# Reading a nanobody's interface with cytidylate kinase

The surface this nanobody covers is mostly helical, with a short strand and a loop alongside, and it mixes hydrophobic side chains with charged and polar ones. It belongs to cytidylate kinase from an unclassified member of the Verrucomicrobiota.

Target sequence: MGNFFVIAVDGGAGTGKSTLSNLLSERKNFLYVETGAHYRALTCLFLENSIAPNEVVAFLKKTPPSIKAKIHNRKSHILVNNKEFELEDLRAADVNANVSHFAAISEVRKCLFQYQRSQVEYARQEKYGGIVLEGRDIGTKIFPESDLKVFLYSDAKIRIARRIQDGEQDLIKQRDKMDANRQEAPLACADDALKLDTGKMCPEEVYEKVISALVCAK

Starting nanobody: QVQLVESGGGSVQAGGSLRLSCAASGSTWIIAIMGWFRQAPGKEREGVAALFVHIDLTYYANSVKGRFTVSLDNAKNTVYLQMNSLKPEDTALYYCAARSPYSEEALDPDLYDYWGQGTQVTVSA

Predicted starting complex, target first:
């Protein structure tokens, strides 16, 4: 592959975004960027400083954070004030409860927008095969000019029907409610996205569809 | 929204050094790239050096590679241009600039949104 590719992978929780993104990273030497972690890291910063959502703009103006990337094993990790928050901190209950509130703030999104777009230039200059950005609105808001936009979904009725047979309907509804509280952005599917139902496909089938579409997009 | 103030210009003999500073204020969290530009009399403004705020990437014009170094002090929101081994052809009005959108054309002045007023650098033979 002589060209550099930008791929947006959007979808809801449990649709296989990370599995696809890791396959692209491993097999095609793509830089992998997981944008949900960025919003969680800034949420950690705000909570550590006892910043309420209505105080964020003033805080950013007075004490602007340093936001840098640390690349390890073809994955981009966010550093906020030279700190990489641990996974335990990013997944803490207070972060889960608040990330959607902070992520909805325009100035937070503008700050991370610049950071996220910078990863493309880094990957290009460092001669990666491409970059895959995983999120919920990458193909509509962050990189509408992506070479390929992929939207992963799983039919909720099919998921519920499978779980009713096992008595798990309440768990699915509780997980979906928890995922909504943990969302960094409203889910958005670009009009020109390749839409894949991952409830009907194994990871290898999803990967092969994406690779086939990528060759045709260029 | 973003204000840029340069300092550190002056006169120096060929072979000497100067360090330019550019302090940024205002909505600095939206800045993605900071750059240094220069304009000699009768010439177009040209890119000298640029620094990506969020990643470890810098660009230099071929005419200054190895002699000039751009750096950032995040705590002070200040970008520096260290200019060593100065030549008479480095004589110009030097501008600090900043931009929000990333692009691969880091030294294109038309892509920069915010500009300082400039600081004069004069290098005598």
């Amino acid at each position: 592959m002589g060209n550099f590719f930008v791929i947006a992978v959007d979808g809801g929780a449990g649709t296989g975004k990370s599995t696809l993104s890791n396959l692209l990273s491993e097999r095609k030497n793509f830089l992998y960027v997981e944008t949900g972690a960025h919003y969680r890291a800034l949420t950690c910063l705000f909570l550590e400083n006892s910043i309420a959502p209505n105080e964020v703009v003033a805080f950013l103006k007075k004490t602007p954070p340093s936001i840098k990337a640390k690349i390890h094993n073809r994955k981009s990790h966010i550093l906020v004030n030279n700190k990489e928050f641990e996974l335990e901190d990013l997944r803490a209950a207070d972060v889960n409860a608040n990330v959607s509130h902070f992520a909805a703030i325009s100035e937070v999104r503008k700050c991370l927008f610049q950071y996220q777009r910078s990863q493309v230039e880094y990957a290009r200059q460092e001669k990666y095969g491409g970059i895959v950005l995983e999120g919920r609105d990458i193909g509509t808001k962050i990189f509408p000019e992506s070479d390929l936009k992929v939207f992963l979904y799983s039919d909720a009725k099919i998921r519920i029907a499978r779980r009713i047979q096992d008595g798990e309907q309440d768990l699915i509804k509780q997980r979906d409610k928890m995922d909504a509280n943990r969302q960094e952005a409203p889910l958005a599917c670009a009009d020109d996205a390749l839409k894949l139902d991952t409830g009907k496909m194994c990871p290898e089938e999803v990967y092969e569809k994406v690779i086939s579409a990528l060759v045709c997009a260029k | 929204q973003v204000q840029l103030v340069e300092s550190g210009g002056g006169s120096v003999q060929a072979g000497g050094s100067l360090r330019l500073s550019c302090a940024a204020s205002g909505s600095t969290w939206i800045i993605a790239i900071m750059g240094w530009f220069r304009q000699a009399p009768g010439k177009e403004r040209e890119g000298v050096a640029a620094l990506f705020v969020h990643i470890d990437l810098t660009y230099y014009a071929n005419s200054v590679k190895g002699r000039f170094t751009v750096s950032l002090d995040n705590a002070k929101n200040t970008v520096y241009l260290q200019m060593n081994s100065l030549k008479p052809e480095d004589t110009a009005l030097y501008y600090c600039a900043a931009r929000s959108p990333y692009s691969e054309e880091a030294l294109d002045p038309d892509l920069y949104d915010y500009w300082g007023q400039g600081t004069q650098v004069t290098v005598s033979a």

Every structure and outcome here is a computational prediction, not a laboratory measurement. Numbering is sequential along each chain and follows no antibody scheme.

The binder's CDR1 rests W29 against target L60, K61, E107 and C111. In CDR2, H54 forms a backbone hydrogen bond with target A69, while I55, L57 and Y59 line the target helix from S118 to Q125. CDR3 reaches that helix through Y102.

## L57→H

Which way does predicted binding move with L57→H? Downward. Leucine lies against target E121, Y122 and Q125, whereas the histidine variant cannot be placed reliably. A polar ring may be a poor replacement for that nonpolar packing.

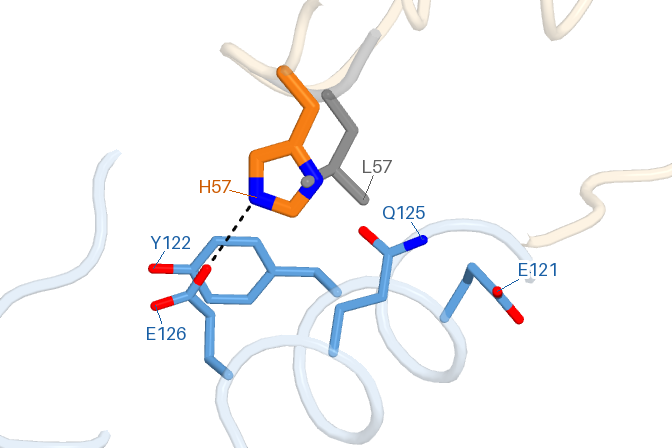
L57→H beside target E121, Y122 and Q125, with the old side chain gray, the new one orange and target residues blue. Throughout, dashed lines are the polar contacts of just the one model drawn; some don't hold up in repeat predictions, and the text doesn't count them.

## Y102→F

Is Y102→F predicted to strengthen or weaken binding? Neither, so the starting design stays. The ring keeps target S118 and trades Q114 and R117 for E121, while the backbone of binder S100 gains a hydrogen bond to Q114. The hydroxyl appears dispensable.

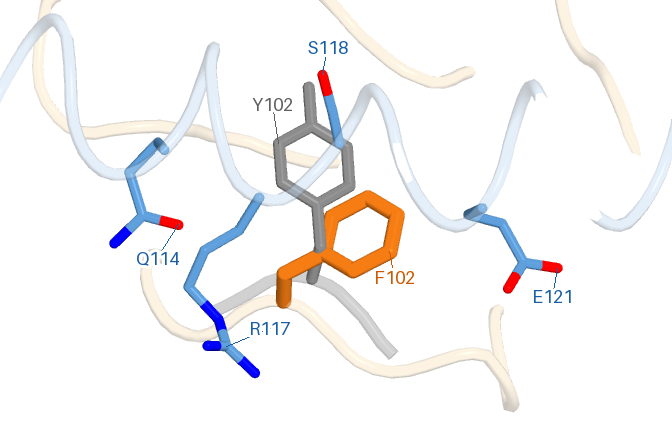
Y102→F beside target Q114, R117, S118 and E121.

## Y59→F, S100→N, P101→L and Y102→D

Is a variant with Y59→F, S100→N, P101→L and Y102→D likely to gain or lose affinity? It is predicted to lose a great deal, and no dependable complex emerges. Phenylalanine cannot make Y59's hydrogen bonds to target E121 and Q125, and aspartate replaces a packing ring with a charge. Either could contribute.

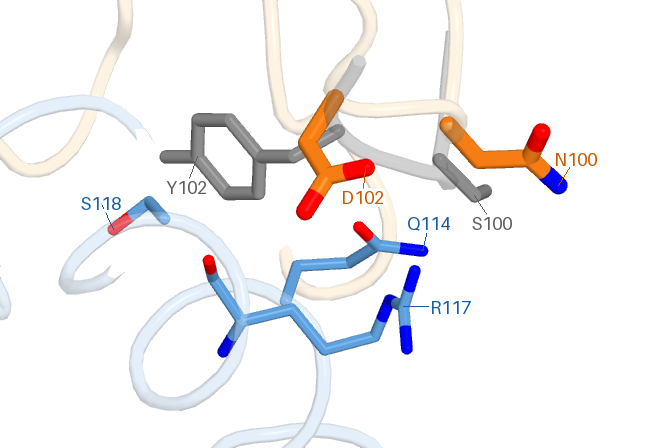
Y102→D and S100→N with target Q114, R117 and S118.

## F52→G

Should we expect F52→G to hurt the interaction? No, it probably stays the same, and the substitution is not kept. The ring's contact with target E121 disappears, and binder W29 loses target E107. Binder I55 exchanges target S118 for A69, so the interface seems able to readjust.

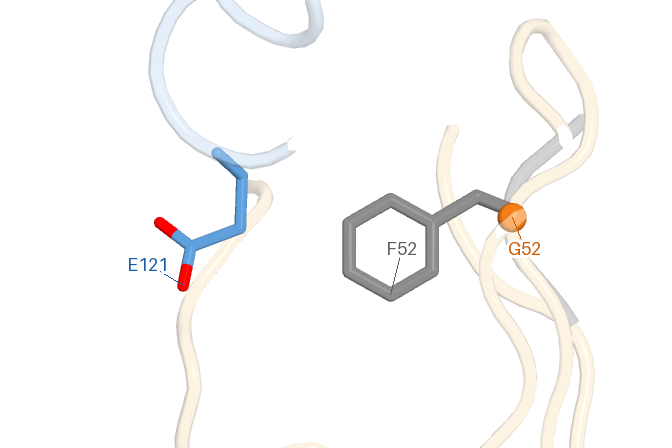
F52→G beside target E121.

## I55→V

Where does I55→V take predicted binding? Sharply upward, making this the best design so far. Valine is one carbon smaller yet meets the same target residues, S118 and Y122, and binder Y59 even loses its hydrogen bond to target Q125. The smaller branch may fit more comfortably, but the contacts do not explain the gain.

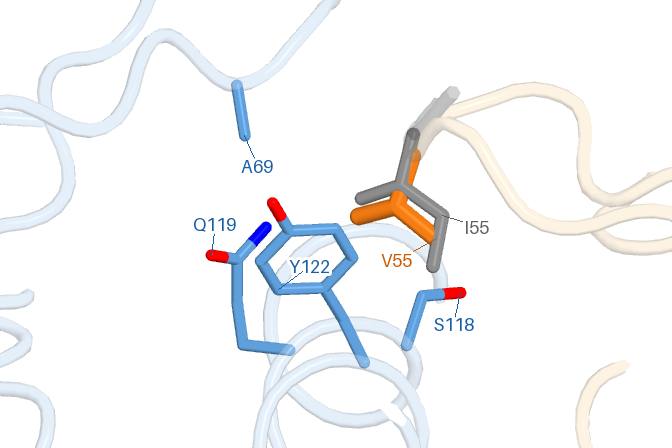
I55→V among target A69, S118, Q119 and Y122.

## W29→F, I30→L, P101→E and Y102→F

Do W29→F, I30→L, P101→E and Y102→F strengthen or weaken binding? They are predicted to strengthen it, and all are carried forward. F29 keeps target L60, K61 and E107, giving up C111 and tryptophan's hydrogen bond. Binder positions 30 and 101 only graze the surface.

Y102 has no stable contact in the V55 design, but F102 lies against target S118 and E121, and its backbone hydrogen-bonds to Q114. That may help, although the same substitution was neutral alone in the starting design.

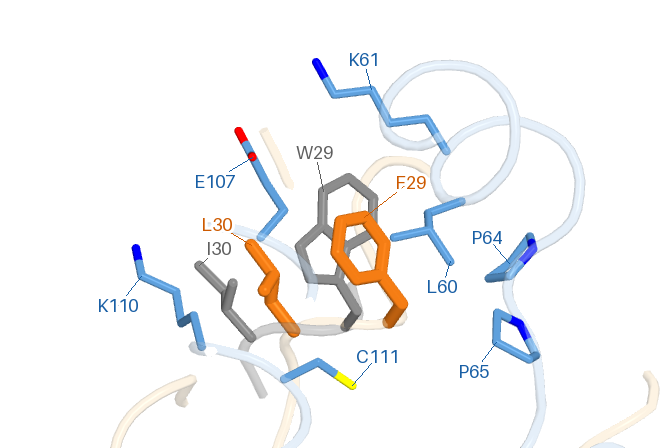
W29→F and I30→L near target L60, K61, E107 and C111.

## E101→D, F102→W, E105→K and A106→P

Would E101→D, F102→W, E105→K and A106→P gain or lose affinity? A loss is predicted. W102 retains the backbone bond to target Q114 but leans on R117 in place of S118 and E121. The other substitutions make little or no contact, so the cause could be the larger ring or an altered CDR3 shape.

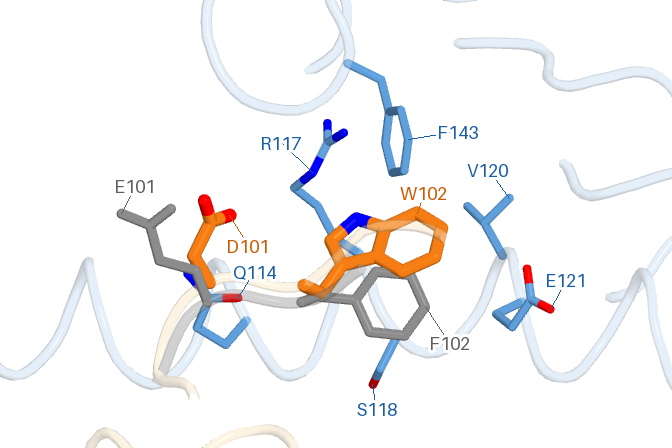
F102→W and E101→D near target Q114, R117, S118 and E121.

## F29→Y

Is F29→Y likely to do harm? No, predicted binding holds level, and F29 stays. Tyrosine preserves the packing against target L60, K61 and E107 and adds a hydrogen bond to E107. That bond may merely replace one with water.

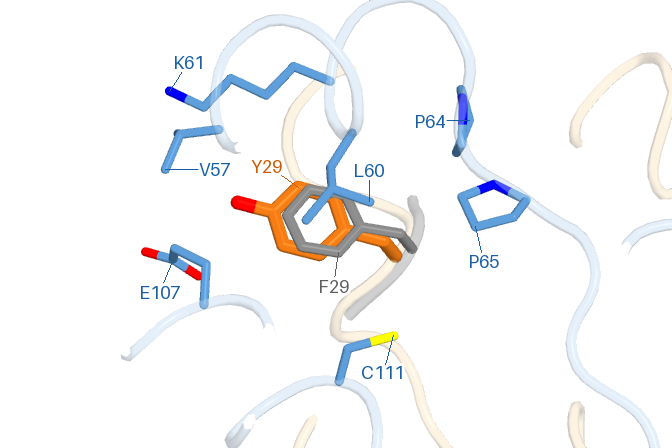
F29→Y beside target L60, K61 and E107.

## S100→N

In which direction does S100→N move modelled binding? It stays flat, so serine remains. Both small polar side chains only brush target Q114. Elsewhere, binder L30 gains target C111 and binder E104 gains target E121, while binder F29 loses target K61.

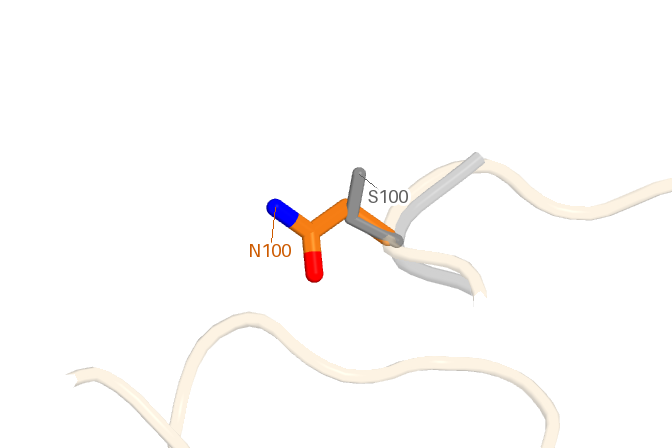
S100→N, with no target residue near enough to draw.

## S27→D, L57→W and E104→Y

Is binding stronger or weaker with S27→D, L57→W and E104→Y? It is predicted to be much weaker, even though D27 forms a salt bridge with target K61 and Y104 a hydrogen bond with Q125. W57 keeps leucine's partners, but binder F52 and Y59 lose their interactions with target E121, and V55 loses target S118. Tryptophan's bulk may be displacing its neighbors.

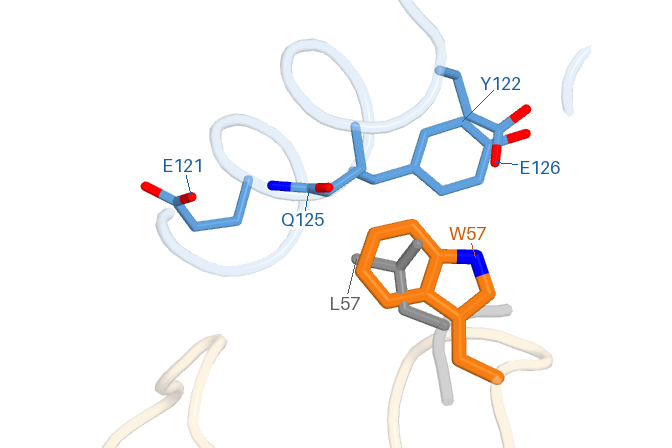
L57→W beside target E121, Y122 and Q125.

## F29→Y, A32→S, F52→D and F102→W

Does affinity rise or fall with F29→Y, A32→S, F52→D and F102→W? It is expected to fall steeply, and the binder's position becomes uncertain. F29→Y was neutral alone, which points toward the others. Aspartate at 52 is one suspect, since it puts a negative charge where a ring touched target E121.

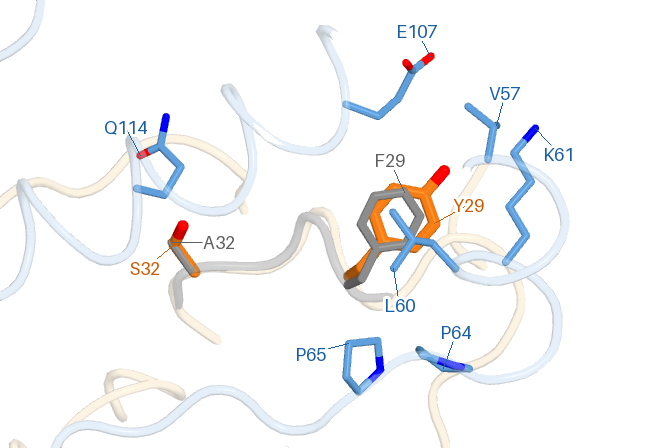
F29→Y and A32→S laid onto the earlier design's pose, near target L60, K61, E107 and Q114.

## G26→R

Might G26→R hurt the interaction? Yes, it is predicted to. Glycine skims target K61, while arginine finds no lasting partner. Binder F29 shifts from target K61 and E107 toward P64 and C111. Lost glycine flexibility or repulsion from K61 could be rearranging CDR1.

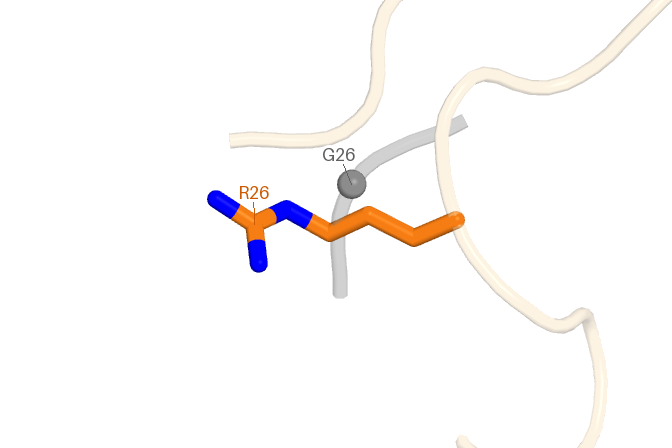
G26→R, with the old binder laid onto the new pose and no target residue near enough to draw.

## A32→E, D56→G, L57→R and S100→G

Which way do A32→E, D56→G, L57→R and S100→G send predicted binding? Far downward, with no trustworthy placement. A32 had rested on target Q114, and L57 on E121, Y122 and Q125. Larger charged residues may suit neither site, and the glycines may loosen the loops.

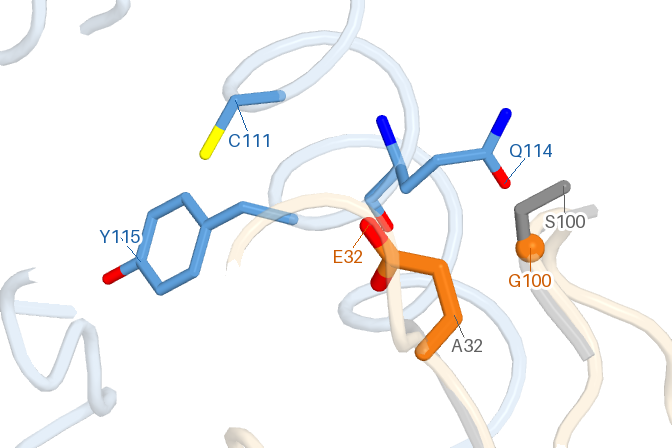
A32→E and S100→G laid onto the earlier design's pose, near target C111, Q114 and Y115.

## H54→F, E104→S and D110→R

Are H54→F, E104→S and D110→R predicted to strengthen or weaken binding? To strengthen it, giving a new best design so far. F54 gives up histidine's hydrogen bond to the backbone of target I67 but keeps the backbone pairing with A69. Its packing extends from Y115 to I67, C111 and Q114, as might suit a largely hydrophobic patch.

S104 touches target E121 without glutamate's like charge, while binder R110 makes no stable contact. Binder F29 also moves from target K61 and E107 to P65, I67 and C111. Better packing and less repulsion are both plausible, and this variant cannot separate them.

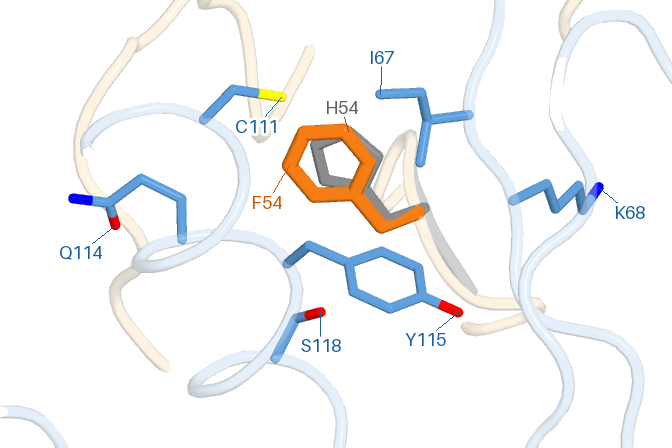
H54→F among target I67, C111, Q114 and Y115.

## G26→W, F54→Y, L57→M and S100→L

Will G26→W, F54→Y, L57→M and S100→L gain or lose affinity? A large loss is predicted. Y54 trades target C111 for S118, and M57 loses target E121, while W26 and L100 contribute little or no contact. The hydroxyl at 54 may sit badly in the hydrophobic patch, though it is not tested alone.

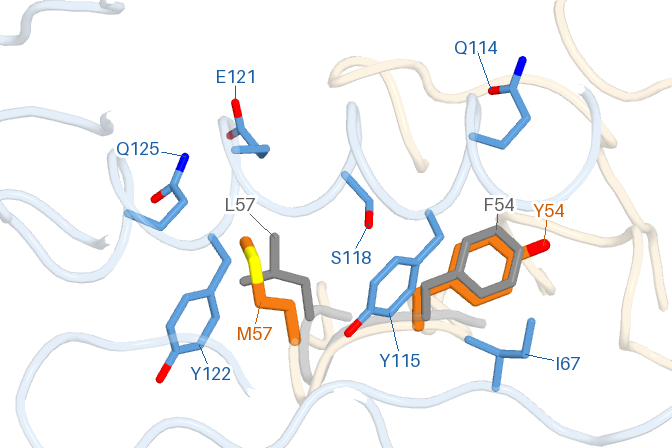
F54→Y and L57→M near target I67, Y115, S118, E121 and Y122.

## I33→G, S100→D and A106→L

Are I33→G, S100→D and A106→L likely to hurt? Yes, modelled binding weakens. Position 100 still only grazes target Q114 and the others have no stable partners, so the contacts offer no explanation. Removing isoleucine might deprive the binder's loops of internal support.

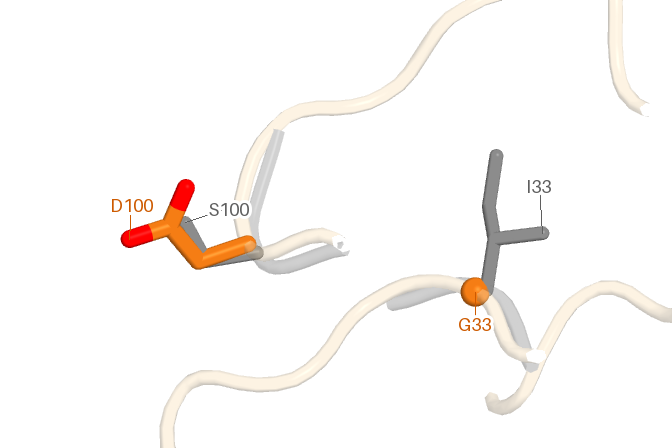
S100→D and I33→G, with no target residue near enough to draw.

## T28→L, F52→L and F102→Y

Where does predicted binding go with T28→L, F52→L and F102→Y? Sharply down. L28 finds no partner, and L52 still meets target E121. Y102 gains a hydrogen bond to E121 but loses R117, S118 and the backbone bond to Q114. Binder F29 also loses target L60 and I67, and F54 loses C111, suggesting a shift across the interface.

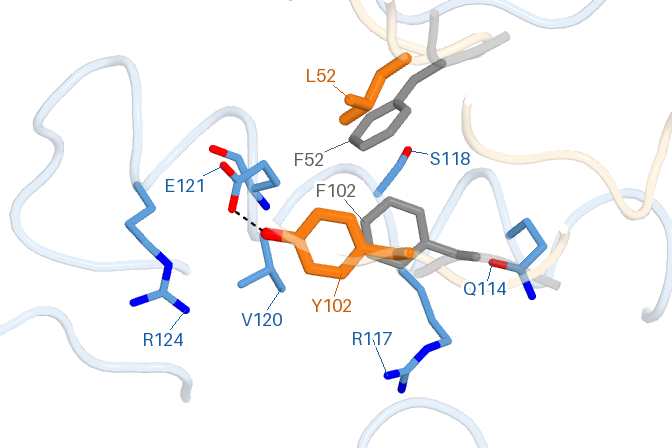
F102→Y and F52→L near target Q114, R117, S118 and E121.

## What this target wants

The best design overall carries I55→V, then W29→F, I30→L, P101→E and Y102→F, then H54→F, E104→S and D110→R. It is predicted to bind far better than the starting nanobody, with a confidently modelled interface.

Final sequence: QVQLVESGGGSVQAGGSLRLSCAASGSTFLIAIMGWFRQAPGKEREGVAALFVFVDLTYYANSVKGRFTVSLDNAKNTVYLQMNSLKPEDTALYYCAARSEFSSEALDPRLYDYWGQGTQVTVSA

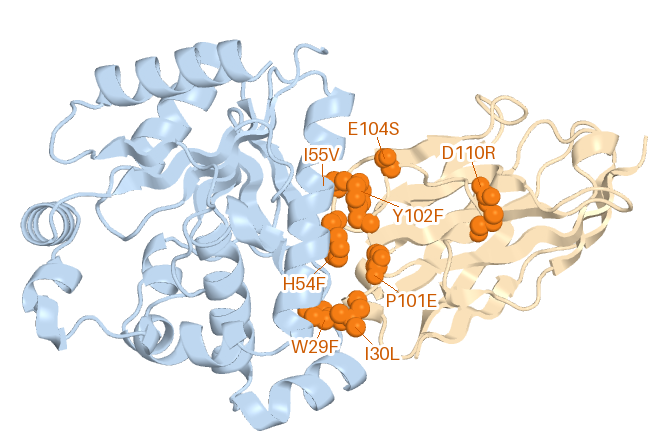
The final complex, with the target pale blue, the binder pale orange and substituted side chains as orange spheres.

The predictions favor phenylalanines at binder positions 29 and 54, together covering target L60, P65, I67, C111 and Y115, with the backbone bond to A69 preserved. Along the target helix, they favor compact aliphatic residues: valine at 55 against S118 and Y122, the clearest single gain, and leucine at 57. Binder F102 covers target R117, S118 and E121, where F52, Y59 and an uncharged S104 also gather. Binder D56 adds a salt bridge to target K68.

The predictions argue against replacing L57, since every variant that does so fares worse, and against arginine at 26. Less certainly, because the evidence comes from combined substitutions, they disfavor acidic residues near target E121, tyrosine at 54 and tryptophan at 102. An extra hydrogen bond or salt bridge is no assurance of better predicted binding, especially when the surrounding packing is lost.